Scientist: The target is a putative sterol carrier protein from Cytophagales. The site is a mostly helical surface rich in methionine, and the binder is a 70-residue minibinder with three helices.

Target sequence: MSLESFTERVKKVVGTDSGLGKSVKFDLKGEGVVFVDATQVPNVISHEDKEADCTVKISEENANKMIDGDLNLMAAYMTGKVKVNGDMEMAMKVVQLIARRVKEGNI

Starting binder: NPPTPAELAAIIAQISTLLKQGKQKVKEAKEAGEPVEKAVKRQQREFVQTFKDQGSDEGVRILRLLMGEN

Colleague: All the structures and binding effects here are computed, and none is measured in a laboratory. Each design is compared with the parent sequence, meaning the best binder so far.

Scientist: Do the binder substitutions L19F and F47M improve predicted affinity?

Colleague: No, it is about steady, so the parent sequence stays. In helix 1, F19 keeps leucine's contacts with target M74, Y77 and M88 and adds M92. In helix 2, M47 meets target M74 and M78, as phenylalanine does. These hydrophobic exchanges appear to preserve much the same packing.

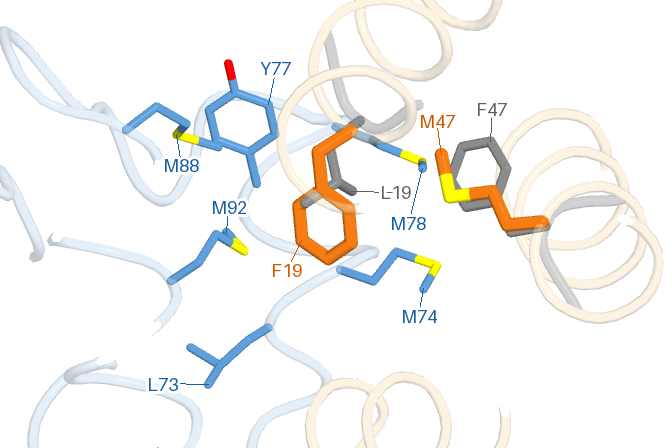
L19F and F47M near target M74, Y77, M78 and M88, with old side chains gray, new ones orange and target residues blue. Throughout, dashed lines are the polar contacts of just the one model drawn; the text follows the consensus of the predictions, so the two can differ.

Scientist: Which better describes the L65I and N70W design, a stronger predicted binder or a weaker one?

Colleague: A stronger one, and it becomes the parent sequence. Position 65, in helix 3, touches target A99 either way. At the binder's tail, N70 has no stable contact, whereas W70 lies against target G69, I98, A99 and V102. Covering that nonpolar patch plausibly helps, though isoleucine may contribute too.

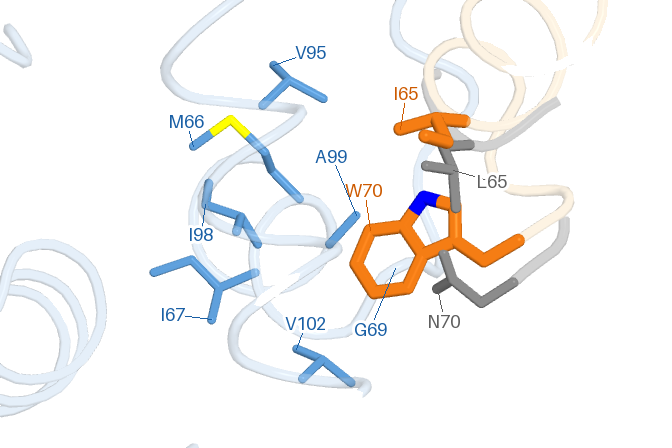
N70W and L65I near target G69, I98, A99 and V102.

Scientist: If built, would a design with K23V and F47M be expected to beat the parent sequence?

Colleague: Probably not; they'd be even, so neither substitution is kept. V23, in helix 1, retains lysine's contacts with target Y77 and M78. Binder position 47 loses target M78, and binder L19 loses target M88, with no evident net cost.

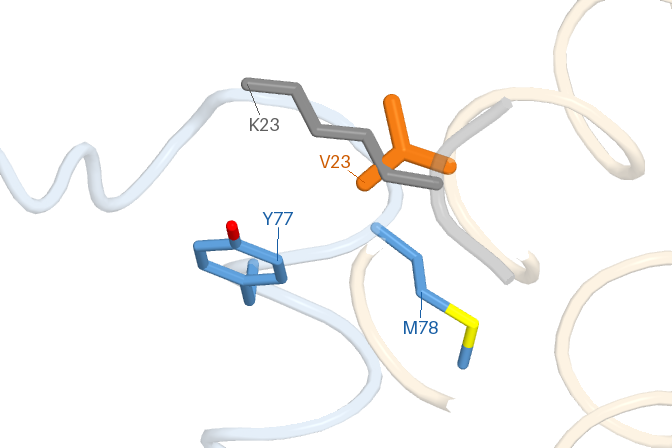
K23V beside target Y77 and M78.

Scientist: Weaker or stronger in the predictions: the binder with V40Y and L66W?

Colleague: Far weaker, and it is set aside. Y40, in helix 2, keeps target A75 and adds T79. W66, in helix 3, keeps leucine's backbone hydrogen bonds to target L73 and M74 and its packing against M74, M92 and V95, while also pressing against L73. The rings may be too bulky, but the contacts alone don't explain the drop.

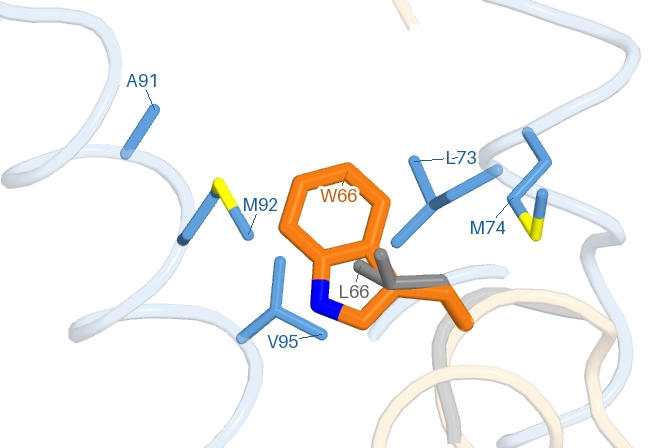
L66W among target L73, M74, M92 and V95.

Scientist: Does the L19E and W70Y design retain less predicted affinity than the parent sequence?

Colleague: No, it holds more, and both substitutions carry forward. E19 touches target M74, Y77 and M88, just as leucine does. Y70 keeps tryptophan's contacts, adds target V95 and hydrogen-bonds to the backbone of target M66. A ring tipped with a hydroxyl may suit a nonpolar patch edged by backbone, but the two substitutions' effects can't be separated.

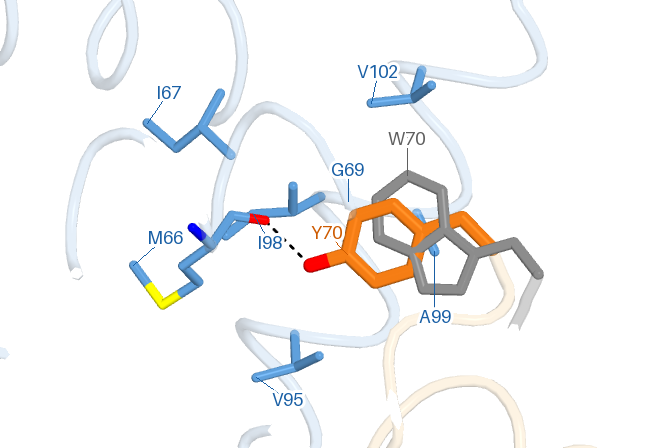
W70Y near target M66, G69, V95, I98, A99 and V102.

Scientist: Can you tell me whether V26M with Y70F improves computed affinity?

Colleague: No, it drops sharply, and the parent sequence stands. Position 26, in helix 1, contacts target M78 either way. F70 lacks the hydroxyl that bonds to target M66, and it trades target V95 and I98 for K103. Helix 1 also loses contacts with target M88 and K93. Either substitution could be responsible.

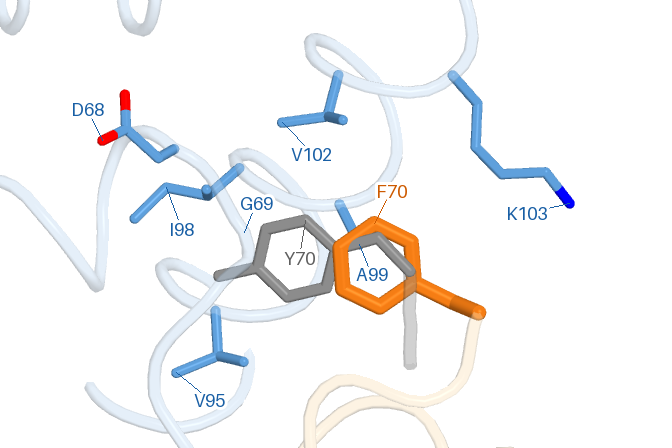
Y70F near target G69, V95, I98, A99, V102 and K103.

Scientist: Is the E19W and V40M design modelled as a stronger binder or a weaker one?

Colleague: A much weaker one, so it is dropped. W19 keeps glutamate's contacts, adds target L73 and M92, and hydrogen-bonds to the backbone of target M74. M40 meets target A75, as valine does. Nothing there explains the loss, so added contacts are no guarantee of improvement.

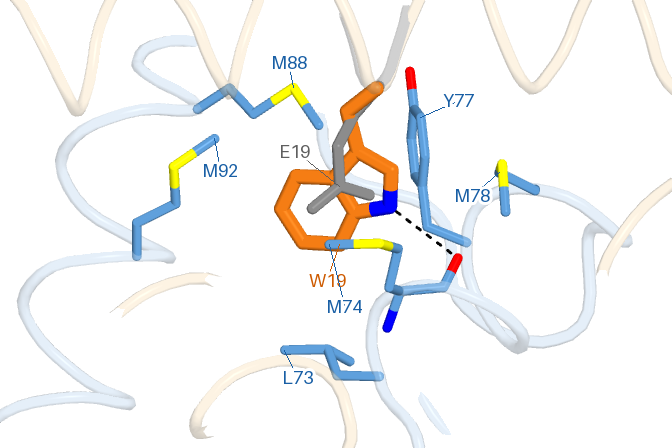
E19W among target L73, M74, Y77, M88 and M92.

Scientist: Assuming the K20R and L66K design were built, would it outdo the parent sequence?

Colleague: Probably not; it is predicted to fall far short and isn't kept. R20, in helix 1, gives up target M88 and only grazes Y77. K66 loses target V95 and the backbone bond to M74, while binder I15 and E19 lose target M92 and M74, respectively. Putting a charge among nonpolar side chains is a likely cost, though R20 may share the blame.

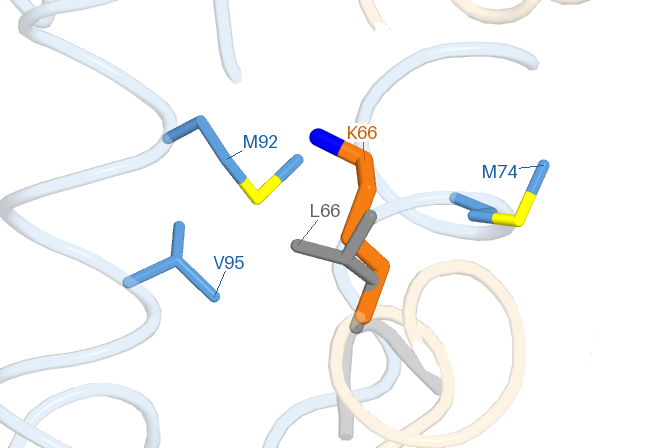
L66K beside target M74, M92 and V95.

Scientist: With I12R and A13K, is predicted binding weaker or stronger?

Colleague: Stronger, and this becomes the parent sequence. In helix 1, R12 keeps isoleucine's packing against target E89, M92 and K93 and adds a hydrogen bond to Q96, despite the like charge of K93 nearby. Position 13 goes from brushing target E89 to a backbone hydrogen bond with it, and binder I65 gains target V95. Long side chains with polar ends may suit this more polar edge of the site, though neither substitution is tested alone.

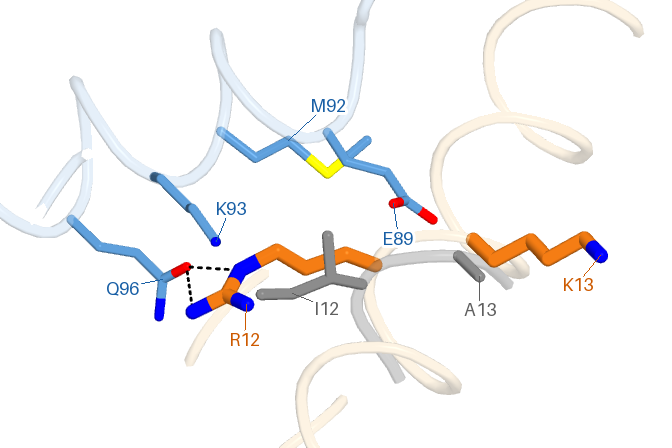
I12R and A13K near target E89, M92, K93 and Q96.

Scientist: Does the design with I62V and L66Y retain less computed affinity?

Colleague: Yes, it retains less, so the parent sequence stays. In helix 3, the shorter V62 scarcely reaches target Q96, which isoleucine rests against. Y66 keeps leucine's contacts and adds target Q96 and a hydrogen bond to the backbone of M92. Binder R12 gains a salt bridge to target E89, but binder K13 loses its bond there, and binder E19 and K20 lose target M88. The larger ring may unsettle helix 1, or the shorter valine may matter.

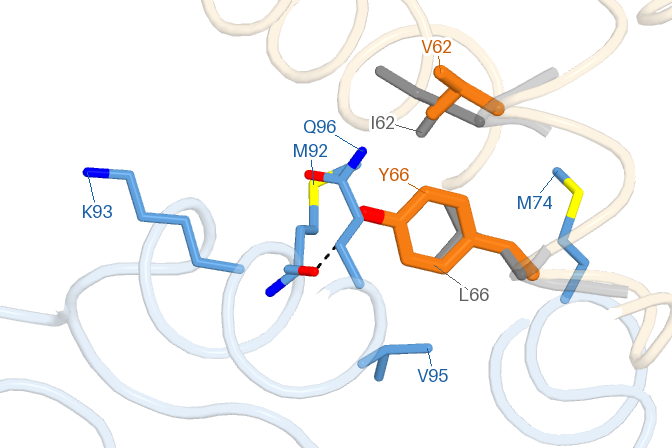
L66Y and I62V near target M74, M92, V95 and Q96.

Scientist: Do E19S and I65Y improve the modelled affinity?

Colleague: No, it drops, and neither is kept. The small S19 holds target Y77 but loses M74 and M88. Y65 trades target V95 for Q96 and a hydrogen bond to K103, and binder Y70 loses target V95 too. The new bond may not repay the lost nonpolar packing.

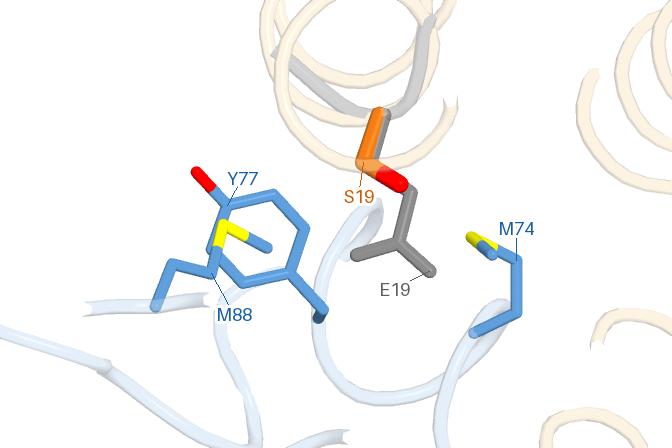
E19S beside target M74, Y77 and M88.

Scientist: Which fits the A9N and L63V design, a stronger predicted binder or a weaker one?

Colleague: Neither; it is about equivalent, and the parent sequence remains. In helix 1, A9 just skims target E89, and N9 has no lasting contact. In helix 3, V63 preserves leucine's contact with target M74, suggesting that a smaller hydrophobe can serve. Binder K13 loses its bond to target E89 and binder K20 loses target M88, so neither contact seems essential.

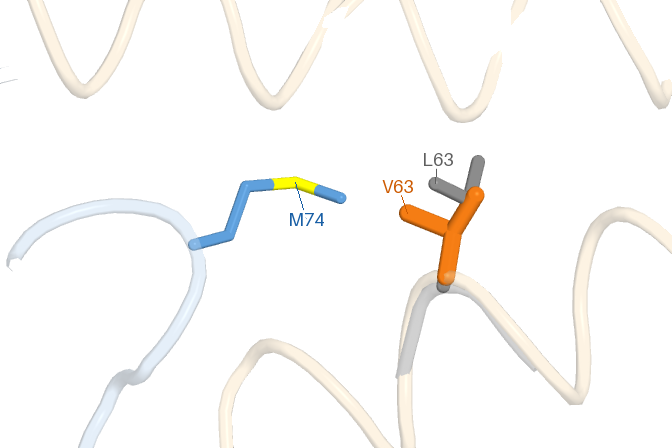
L63V beside target M74.

Scientist: Would a design built with E19L and Y70N be expected to bind better than the parent sequence?

Colleague: Probably not; they'd be level, so E19 and Y70 stay. L19 meets the same target residues as glutamate. N70 loses tyrosine's hydrogen bond and only brushes target G69 and A99. Binder S16 gains target M88 and binder I65 gains target Q96, which might compensate. The tie isn't well explained, but tyrosine appears dispensable in this combination.

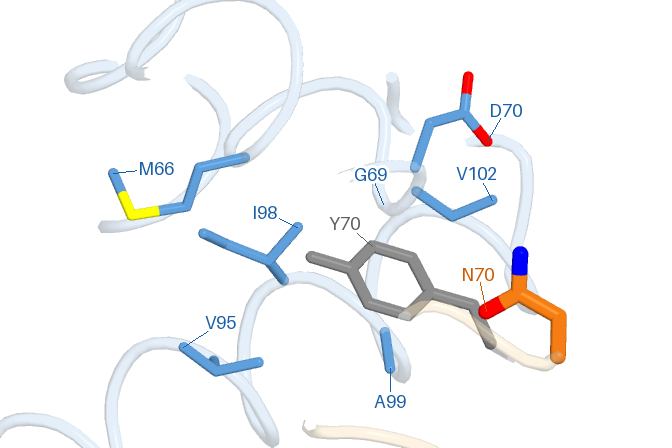
Y70N near target M66, G69, V95, I98, A99 and V102.

Scientist: Weaker or stronger, as computed: the binder with E19F and V26F?

Colleague: Weaker, so it goes no further. F19 adds target L73 to glutamate's contacts, and F26 reaches target T79 as well as M78. However, binder L66 loses both its packing and its backbone bond with target M74, and binder I65 loses target A99. The added bulk in helix 1 may displace helix 3.

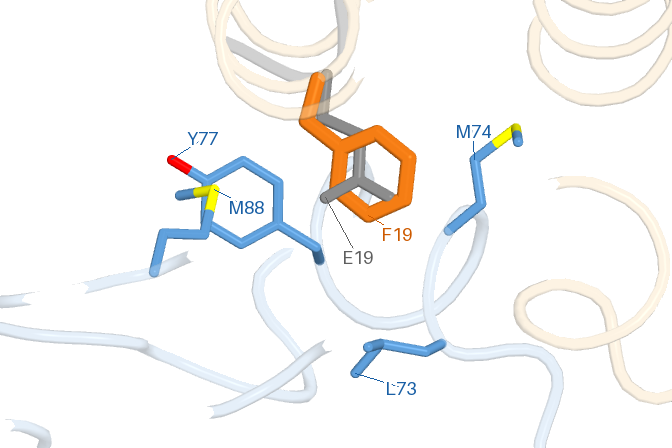
E19F among target L73, M74, Y77 and M88.

Scientist: Is the A9H and L63K design predicted to retain less affinity?

Colleague: Yes, far less, and it is discarded. The binder can't be placed reliably on the target, so its new contacts are unknown. In the parent sequence, A9 hardly meets target E89, while L63 rests on target M74. A charge against that methionine could be costly, but that is only an inference.

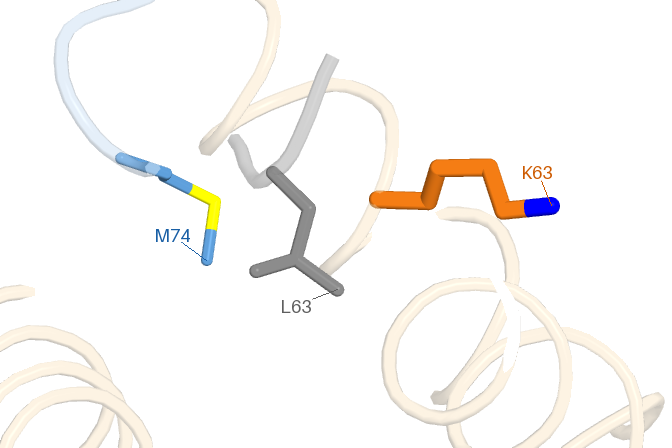
L63K beside target M74, with the design overlaid on the pose of the parent sequence.

Scientist: Can you say whether Q44H with I65T improves predicted affinity?

Colleague: No, it falls steeply, and the parent sequence holds. In helix 2, H44 exchanges glutamine's hydrogen bond to target N72 for contacts with M74, A75 and M78. The smaller, more polar T65 only grazes target V95, Q96 and A99, whereas isoleucine sits against V95 and A99. Either the lost bond or the looser packing could matter.

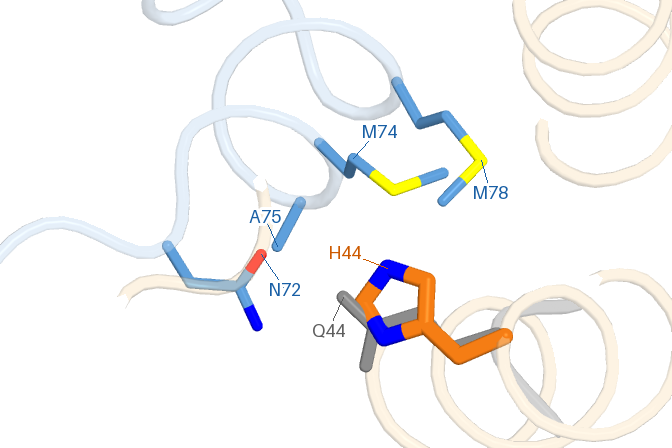
Q44H near target N72, M74, A75 and M78.

Scientist: Do E19M and I65F make a stronger or a weaker modelled binder?

Colleague: A weaker one, and neither carries forward. M19 has the same partners as glutamate. F65 keeps target A99 but trades V95 for Q96, and binder Y70 also loses target V95. That echoes the I65Y design and suggests that rings fit poorly here, although both designs also change position 19.

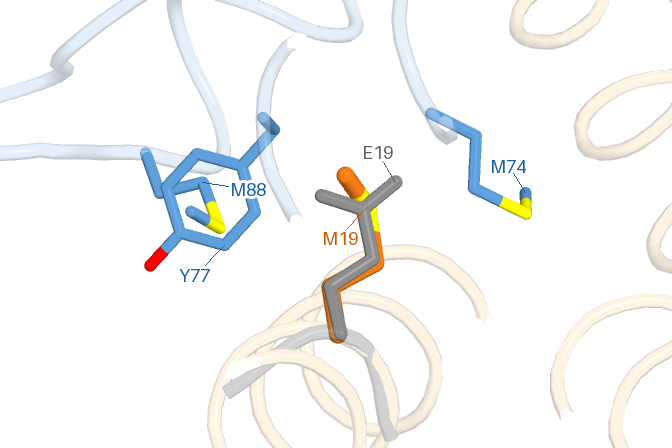
E19M beside target M74, Y77 and M88.

Scientist: If the I15M and Y70N design were built, would it beat the parent sequence?

Colleague: Probably not; it is expected to fall short. M15, in helix 1, meets target M92 as isoleucine does, but N70 keeps none of tyrosine's contacts steadily. Binder K13 loses its bond to target E89, and binder E19 loses target M88. Since Y70N is tolerated alongside E19L, the cost may come from M15 or depend on the residue at position 19.

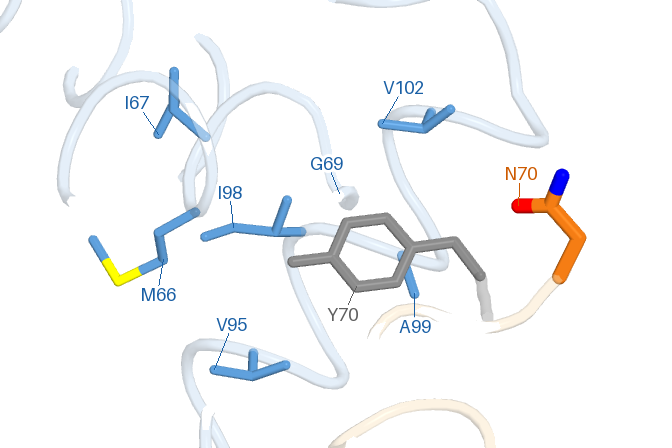
Y70N near target M66, I67, G69, V95, I98, A99 and V102.

Scientist: Which design is best overall?

Colleague: The one carrying I12R, A13K, L19E, L65I and N70Y relative to the start. It is predicted to bind far better than the starting binder, and its interface is modelled with confidence.

Its sequence: NPPTPAELAAIRKQISTLEKQGKQKVKEAKEAGEPVEKAVKRQQREFVQTFKDQGSDEGVRILRILMGEY

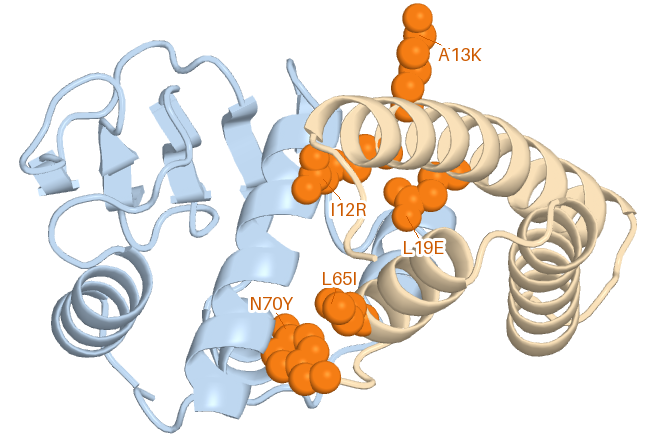
The whole final complex, with the target pale blue, the binder pale orange and side chains that differ from the start as orange spheres.

Scientist: What does this target want from a binder?

Colleague: The predictions favor aliphatic side chains in binder helix 3: leucine or valine at 63 against target M74, isoleucine at 65 against target V95 and A99, and leucine at 66 against target M74, M92 and V95, with backbone bonds to L73 and M74. In helix 2, they favor keeping Q44 bonded to target N72, with phenylalanine or methionine at 47.

Around that core, they favor binder R12 and K13 together near target E89 and Q96. Binder position 19 accepts glutamate or leucine against target M74, Y77 and M88. Tyrosine at binder position 70 covers the patch around target I98 and V102, though asparagine ties when paired with L19.

Designs with lysine at 63 or 66, rings at 65 or 66, or threonine at 65 all fare worse. Each carries a second substitution, so the lesson is tentative, but the predictions favor keeping charge and extra bulk out of this face of helix 3.